The target is PurS, a subunit of phosphoribosylformylglycinamidine synthase from Ignavibacteriota: MFKAEVNVMLRAAILDVQGKTVENALRSLGYGGAGHVRIGKHITLEIDAANAEEATAIAYEIAEKVLSNPVMEDFTVTVMEMQDAEEV

The starting binder is an antibody Fv: VH: QVQLVQSGAEVKKPGASVKVSCKASGYTSTYPTINWVRQAPGQGLEWMGNIFELVGYANYNEKFKNRVTMTRDTSTSTVYMELSSLRSEDTAVYYCARKEVRSPIYWGQGTLVTVSS VL: DIVMTQSPDSLAVSLGERATINCKSSQSLLTEIFGNIWLTWYQQKPGQPPKLLIYWASYRASGVPDRFSGSGSGTDFTLTISSLQAEDVAVYYCQNDLFYPHTFGGGTKVEIK

The predicted pose of the binder on its target:
Amino acid sequence: MFKAEVNVMLRAAILDVQGKTVENALRSLGYGGAGHVRIGKHITLEIDAANAEEATAIAYEIAEKVLSNPVMEDFTVTVMEMQDAEEV
Amino acid sequence: QVQLVQSGAEVKKPGASVKVSCKASGYTSTYPTINWVRQAPGQGLEWMGNIFELVGYANYNEKFKNRVTMTRDTSTSTVYMELSSLRSEDTAVYYCARKEVRSPIYWGQGTLVTVSS
Amino acid sequence: DIVMTQSPDSLAVSLGERATINCKSSQSLLTEIFGNIWLTWYQQKPGQPPKLLIYWASYRASGVPDRFSGSGSGTDFTLTISSLQAEDVAVYYCQNDLFYPHTFGGGTKVEIK
Repeated sequence: MFKAEVNVMLRAAILDVQGKTVENALRSLGYGGAGHVRIGKHITLEIDAANAEEATAIAYEIAEKVLSNPVMEDFTVTVMEMQDAEEV
Repeated sequence: QVQLVQSGAEVKKPGASVKVSCKASGYTSTYPTINWVRQAPGQGLEWMGNIFELVGYANYNEKFKNRVTMTRDTSTSTVYMELSSLRSEDTAVYYCARKEVRSPIYWGQGTLVTVSS
Repeated sequence: DIVMTQSPDSLAVSLGERATINCKSSQSLLTEIFGNIWLTWYQQKPGQPPKLLIYWASYRASGVPDRFSGSGSGTDFTLTISSLQAEDVAVYYCQNDLFYPHTFGGGTKVEIK
């Protein structure tokens, strides 16, 4: 059993409307020195695979095909073996 | 500017093996898959399998599972497809094709493998 | 295995006229969260490797003329050449990019009438 962590962000060239909204709010609250806000998704999932290589391949395919918008977003994947860790 | 350069044509006898290479240039390791596709004379395209270059994990079309092996050498950016127990029906052009996340697919020039007695 | 069925097997079209190629998958190629469709179209001329035309059912690859367009829903797909040119004489293939094995359609040969 493997834990995969997937971080999904808008591509740098794409305007982050949510990030821009946050930037405007920060300016209104007096934090004008803060900006260039980018908002993404942090997704975790568990993968039943025979080894880390298989788990990594599966995680990448899931991230590409299901967890991200391939037109607008990029993702990174980190996979780590679970030692029957409690999911609580 | 991704370029895939395949090894040259091969003539083999039935029962032999062939190993076709596919060398990529102009890309960095961003977890591409190299897909192998063959085309018999006058026939359509047939997907044989792929390999995740970074981790070396391969998926095979069950039709070829016991006869095909895909490997990689990350130091030379080269992947290999080996097909064993060759038959006359394996005469085809063998293509490698690189697929990257969010990138166009790129094709090698093809490798003709002729199996004849 | 996903079966990819192309029709027709061959098509003769006059220069400047519309060519329409159909592809049907035995299972949906749609991933529902973002509505992406994992269907790819290729063009292949004699003696050449396949060339990417359309990916994600409807996105033209770089350098592909505007006369090529793709459309379709999760199982039924169409490649359209709005005004056939002489250089468009080729065999066209669809491919499933979602489910293993990543099967191809049988191909459609397009010729000048």

The site comprises a helical stretch of the target from E53 to L67, the following loop from S68 to V71, and nearby strand residues. The heavy chain initially covers the acidic early part of the helix and reaches D74 and F75, while the light chain surrounds K65 and the loop. Numbering is sequential along each chain, and residues without a heavy-chain or light-chain label belong to the target. Each mutant is made from, and compared with, the best design so far, called the incumbent. All structures and outcomes are computed predictions rather than measurements, and real binding may differ.

## Mutant 1

Once heavy-chain K99R + light-chain F34H is introduced, the binder is predicted to grip the target more tightly than the starting design does. The lysine only grazes E64, whereas arginine forms a salt bridge with it, despite lying near the positive K65. In CDR-L1, phenylalanine rests against L67, S68 and N69; histidine keeps the latter two contacts and hydrogen-bonds to the backbone of V66 and S68. Either polar gain could explain the improvement, and both substitutions are carried forward.

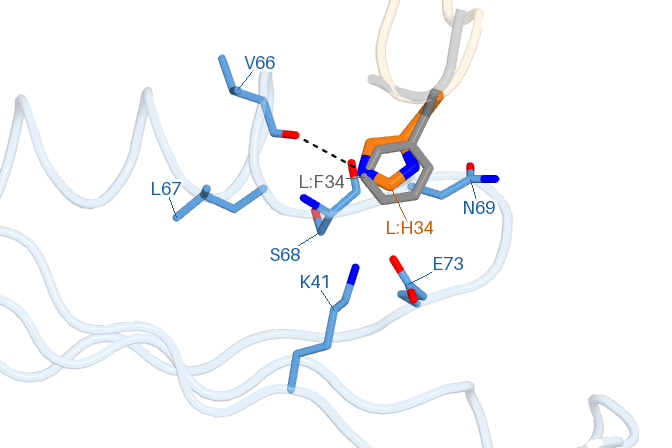
Light-chain F34H, with the old side chain gray, the new one orange, and target K41, V66, L67, S68, N69 and E73 blue. Throughout, dashed lines are the polar contacts of just the one model drawn; some don't hold up in repeat predictions, and the text doesn't count them.

## Mutant 2

For heavy-chain Y57H + light-chain T31Y + light-chain N36D, the computed verdict is strong destabilization of binding. The original residues respectively cover E53, E54 and A57, hydrogen-bond to the K65 backbone, and touch P70. The mutant cannot be placed reliably on the target, so no new contacts explain the loss. The incumbent stays.

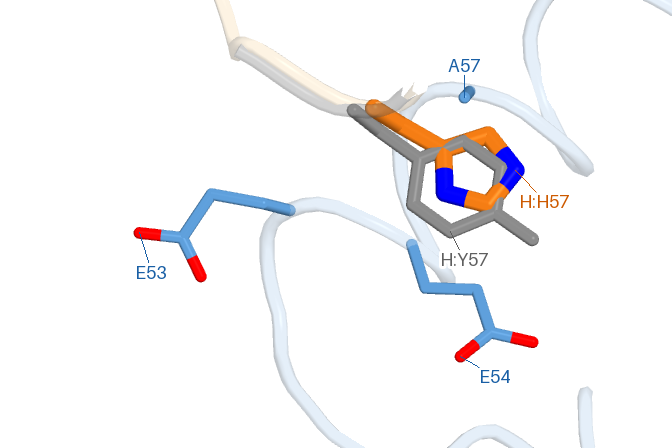
Heavy-chain Y57H beside target E53, E54 and A57.

## Mutant 3

Given heavy-chain Y31I + light-chain W38Y + light-chain W56V, binding is expected to be essentially unaltered. Isoleucine still touches Y60, although a backbone hydrogen bond disappears. The new tyrosine keeps K65 and P70 but loses E64, and valine only brushes V71 where tryptophan covers P70 and V71. Neighbouring contacts also thin out, so the contacts do not explain this tolerance. None of the substitutions is kept.

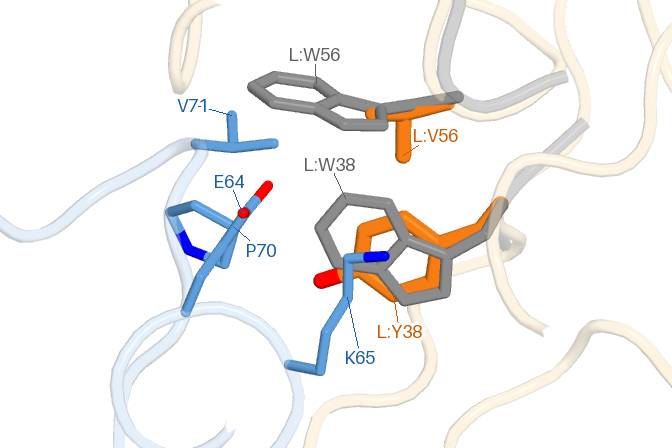
Light-chain W38Y + light-chain W56V with target E64, K65, P70 and V71.

## Mutant 4

Heavy-chain F52I + light-chain H34Y weakens predicted binding. Phenylalanine spans A57, Y60 and E61, whereas isoleucine reaches only A57. Tyrosine hydrogen-bonds to K41 and lies along V66, L67 and S68, but lacks the histidine's bonds to the target backbone. Reduced helix coverage or the loss of those bonds may outweigh the hydrogen bonds gained here and elsewhere. The incumbent is retained.

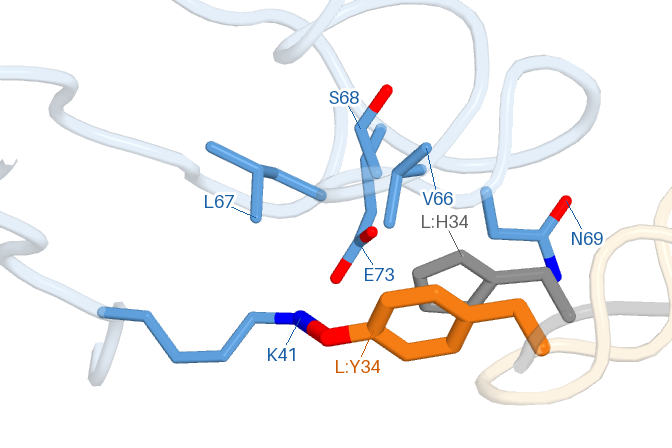
Light-chain H34Y among target K41, V66, L67, S68, N69 and E73.

## Mutant 5

The modelled effect of heavy-chain R99N + heavy-chain V101A + light-chain Y100I on binding is highly unfavorable. The replaced side chains supply, in order, the E64 salt bridge, packing against Y60 and E64, and a hydrogen bond to E61. No dependable complex emerges. Stripping several contacts from the middle of the helix is a plausible cause, and the mutant is discarded.

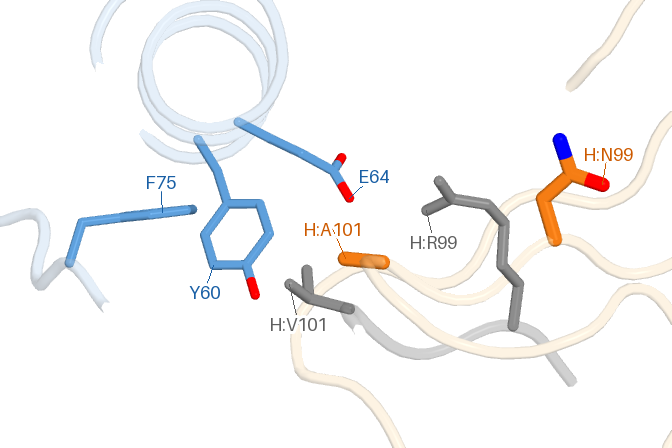
Heavy-chain R99N + heavy-chain V101A near target Y60, E64 and F75.

## Mutant 6

With heavy-chain Y31D + heavy-chain F52G + light-chain Y100I, the binder is predicted to hold the target far more loosely than the incumbent does. The three aromatic residues together cover A57, Y60 and E61. Their replacements are smaller, glycine having no side chain, which probably leaves this surface poorly filled. The mutant's position is too uncertain to confirm that, and it is set aside.

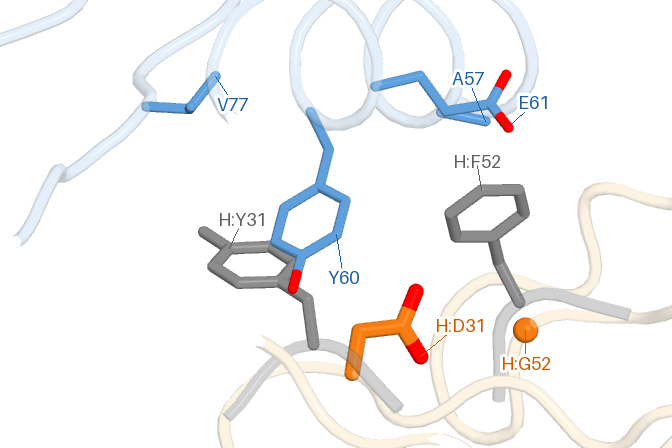
Heavy-chain Y31D + heavy-chain F52G laid onto the earlier design's pose, with target A57, Y60, E61 and V77.

## Mutant 7

Heavy-chain Y31N + heavy-chain R102P + light-chain L98P is computed to be severely destabilizing for binding. In the incumbent, tyrosine contacts Y60, arginine pairs with D74, and leucine rests on K65; the new contacts cannot be assigned. Proline restricts the backbone, so placing one in each CDR3 may distort both loops as well as remove contacts. Nothing is carried forward.

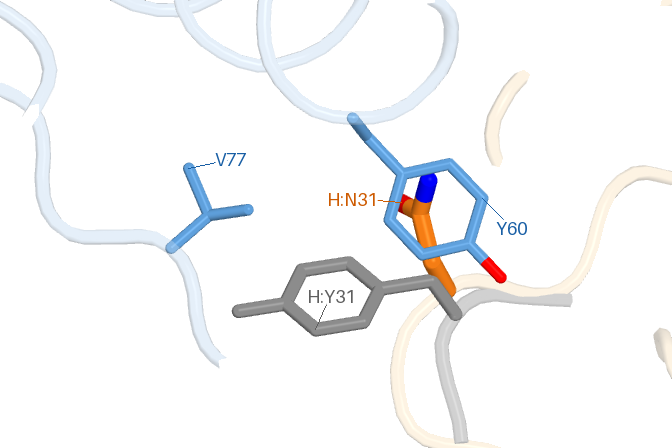
Heavy-chain Y31N superimposed on the earlier design's pose, with target Y60 and V77.

## Mutant 8

Given heavy-chain R102Q alone, expected binding is about the same. Arginine forms a salt bridge with D74 but also lies against the like-charged R11. Neutral glutamine hydrogen-bonds to both. Losing an attraction and a repulsion together may roughly balance, suggesting that this position does not require a charge. The incumbent keeps its arginine.

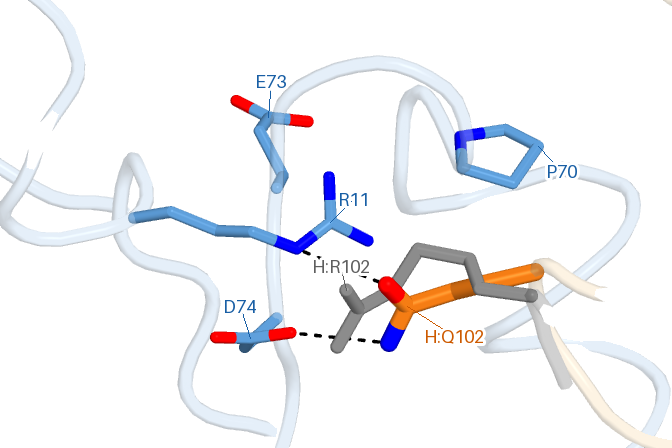
Heavy-chain R102Q with target R11, P70, E73 and D74.

## Mutant 9

Heavy-chain R99K + light-chain W38Q reduces predicted binding. Returning to lysine removes the E64 salt bridge while leaving a positive charge near K65. Glutamine retains only K65 from the tryptophan's contacts with E64, K65 and P70, and heavy-chain packing shifts along the helix. Both substitutions withdraw from E64, which may explain the decline, and neither is adopted.

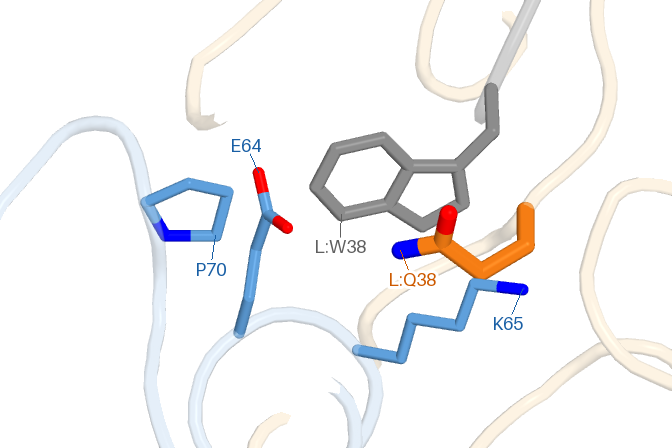
Light-chain W38Q beside target E64, K65 and P70.

## Mutant 10

The computed effect of heavy-chain V55R + light-chain T31Y + light-chain N36V on binding is very unfavorable. The original valine sits against E53 and T56, threonine bonds to the K65 backbone, and asparagine touches P70. No trustworthy arrangement is found for the mutant. Light-chain T31Y also occurs in mutant 2, so a bulky ring may crowd this position, although it is never tested alone. The incumbent stands.

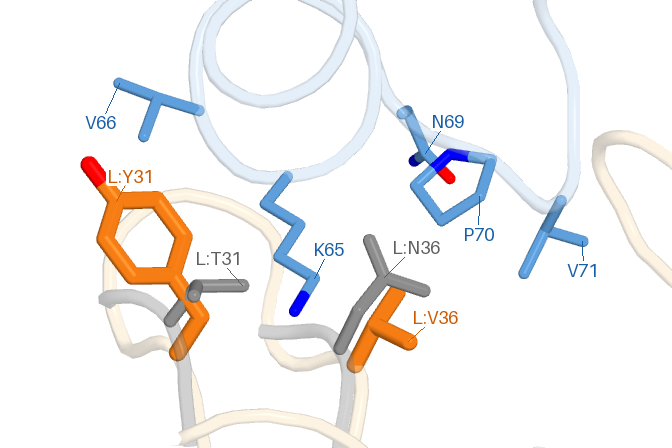
Light-chain T31Y + light-chain N36V with target K65, V66, N69, P70 and V71.

## Mutant 11

Once light-chain L98A is made, the binder is expected to grip more loosely than the incumbent. Leucine lies against K65, which alanine scarcely reaches. Some heavy-chain packing on the helix is also lost, and new hydrogen bonds from light-chain H34 apparently do not compensate. Since lysine has a long hydrocarbon stem, this single substitution suggests that K65 benefits from a sizeable nonpolar neighbour. Leucine is retained.

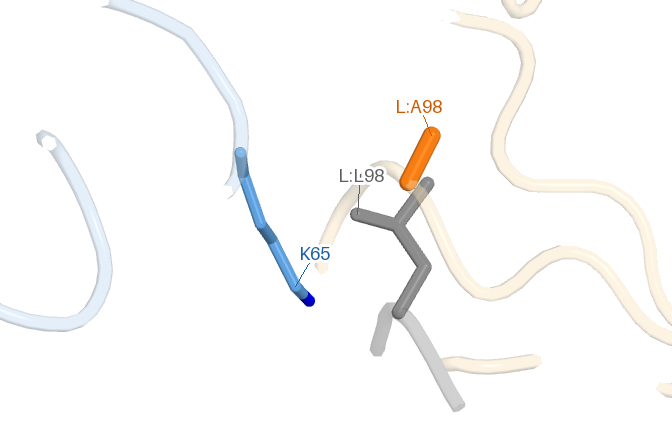
Light-chain L98A next to target K65.

## Mutant 12

For heavy-chain Y57F + heavy-chain V101T, the predicted verdict on binding is neutral. Phenylalanine covers E53, E54 and A57 as tyrosine does, suggesting that the hydroxyl is dispensable. Threonine exchanges the valine's packing against Y60 and E64 for a hydrogen bond to Y60 and contact with F75, apparently an even trade. The incumbent is unchanged.

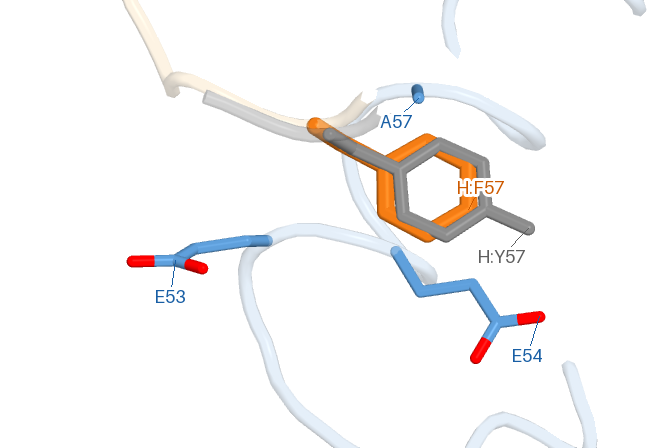
Heavy-chain Y57F with target E53, E54 and A57.

## Mutant 13

Given light-chain H102R, binding is expected to improve. Histidine at this CDR-L3 position makes no consistent contact with the target, whereas the longer, positively charged arginine forms a salt bridge with E61. That attraction seems to outweigh its proximity to K65. The gain belongs to this substitution alone, and the mutant becomes the incumbent.

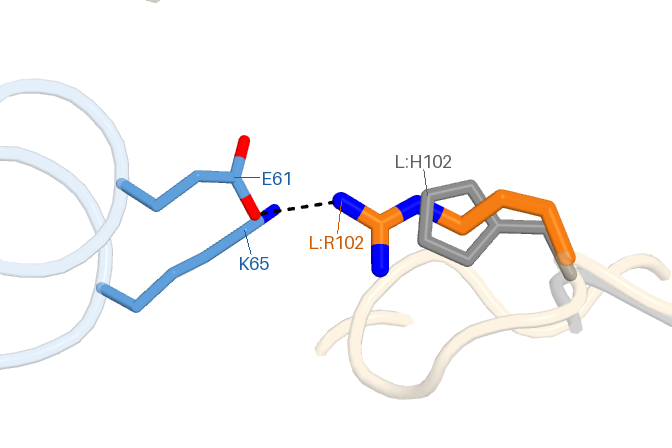
Light-chain H102R near target E61 and K65.

## Mutant 14

Heavy-chain Y31E + heavy-chain P32A + light-chain I33L improves predicted binding. Glutamate keeps the tyrosine's contact with Y60 but gives up F75 and a hydrogen bond to the V77 backbone. Neither proline nor alanine steadily touches the target, while leucine settles against V66, which isoleucine only skims.

Elsewhere, heavy-chain L54 gains Y60, light-chain T31 gains packing on K65, light-chain H34 bonds to the backbone of L67 in place of V66, and some packing on E61 is lost. Better nonpolar fit may explain the result, but the contributions cannot be separated. All three substitutions are carried forward.

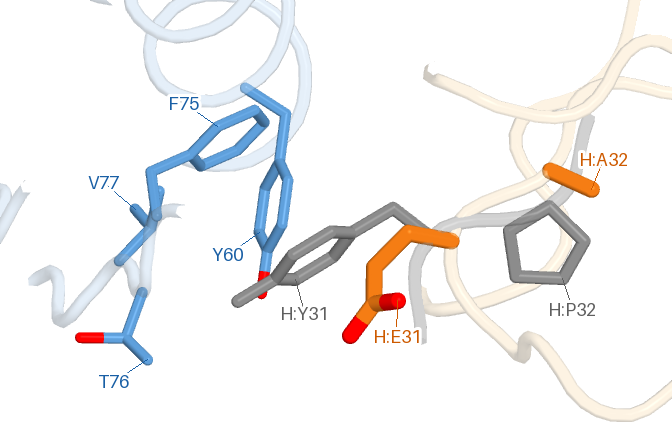
Heavy-chain Y31E + heavy-chain P32A with target Y60, F75, T76 and V77.

## Mutant 15

The modelled effect of heavy-chain Y57R + light-chain D97N on binding is strongly unfavorable. Arginine keeps the tyrosine's contacts with E54 and A57 and adds a salt bridge to E54, but loses E53. Asparagine preserves the aspartate's backbone hydrogen bond to K65 but not its salt bridge. With two binder arginines already near K65, removing that negative charge may be costly, as may losing the aromatic ring. The incumbent remains.

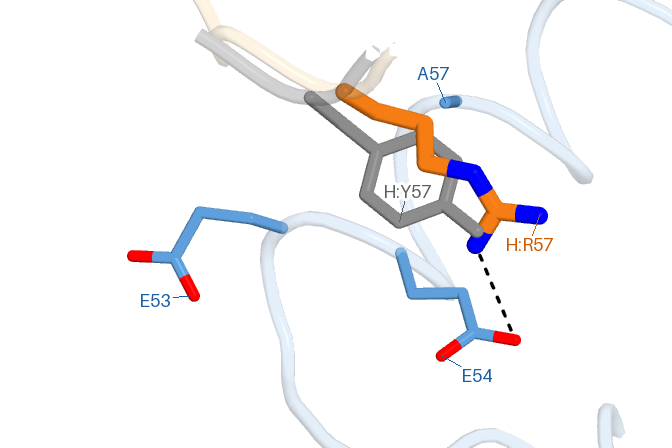
Heavy-chain Y57R beside target E53, E54 and A57.

## Mutant 16

With heavy-chain Y57I + light-chain L98P + light-chain R102K, the predicted grip is far looser than the incumbent's. The substitutions replace the ring over E53, E54 and A57, the leucine against K65, and the arginine paired with E61. Lysine conserves the charge, but without a reliable complex it is unclear whether that pairing survives or which change matters most. None is kept.

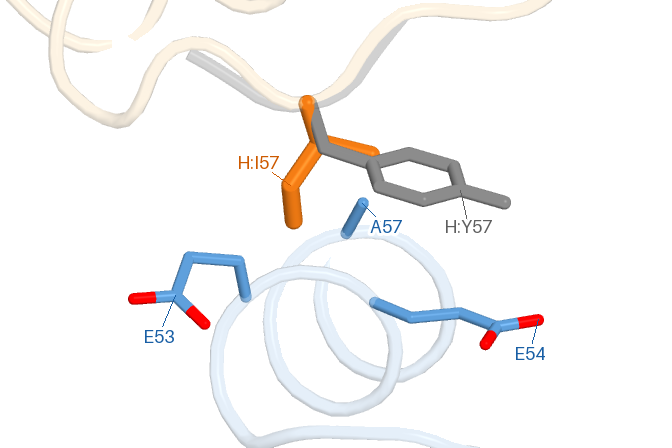
Heavy-chain Y57I laid onto the earlier design's pose, with target E53, E54 and A57.

## The resulting design

The best design overall is mutant 14: VH: QVQLVQSGAEVKKPGASVKVSCKASGYTSTEATINWVRQAPGQGLEWMGNIFELVGYANYNEKFKNRVTMTRDTSTSTVYMELSSLRSEDTAVYYCARREVRSPIYWGQGTLVTVSS VL: DIVMTQSPDSLAVSLGERATINCKSSQSLLTELHGNIWLTWYQQKPGQPPKLLIYWASYRASGVPDRFSGSGSGTDFTLTISSLQAEDVAVYYCQNDLFYPRTFGGGTKVEIK

It carries heavy-chain Y31E + P32A + K99R and light-chain I33L + F34H + H102R. Its predicted binding is far better than that of the starting design, although confidence in the modelled interface is only moderate.

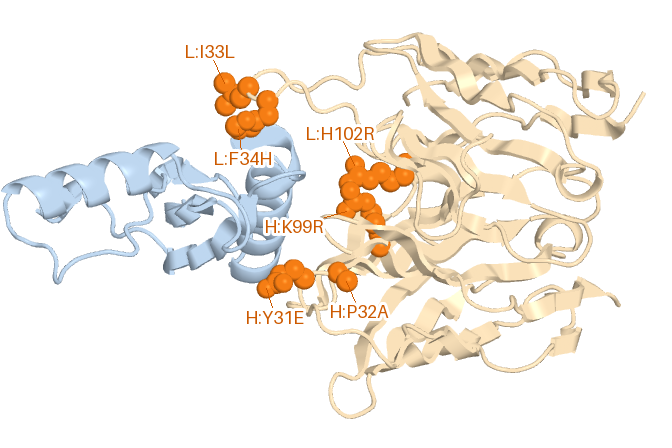
The whole final complex, with the target pale blue, the binder pale orange, and side chains that differ from the start as orange spheres.

The predictions favor charge matching at the middle of the helix: heavy-chain R99 against E64, light-chain R102 against E61, and probably light-chain D97 against K65. Around these they favor nonpolar cover, with leucines at light-chain 98 and 33 meeting K65 and V66, and aromatic rings at heavy-chain 52 and 57 and light-chain 38. Where the helix ends, light-chain T31 and H34 offer suitable hydrogen bonds to the target backbone. Among these preferences, only light-chain R102 and L98 rest on isolated substitutions.

There appears to be more latitude at heavy-chain 102, which accepts glutamine, and, in the combinations tried, at heavy-chain 31 and 101 and light-chain 56. The predictions argue against shortening light-chain L98 and, less directly, against prolines at the CDR3 contacts, a bulky residue at light-chain 31, and removing several contacts with the helix at once. An added salt bridge need not improve predicted binding if it comes at the expense of existing packing or another charge pair.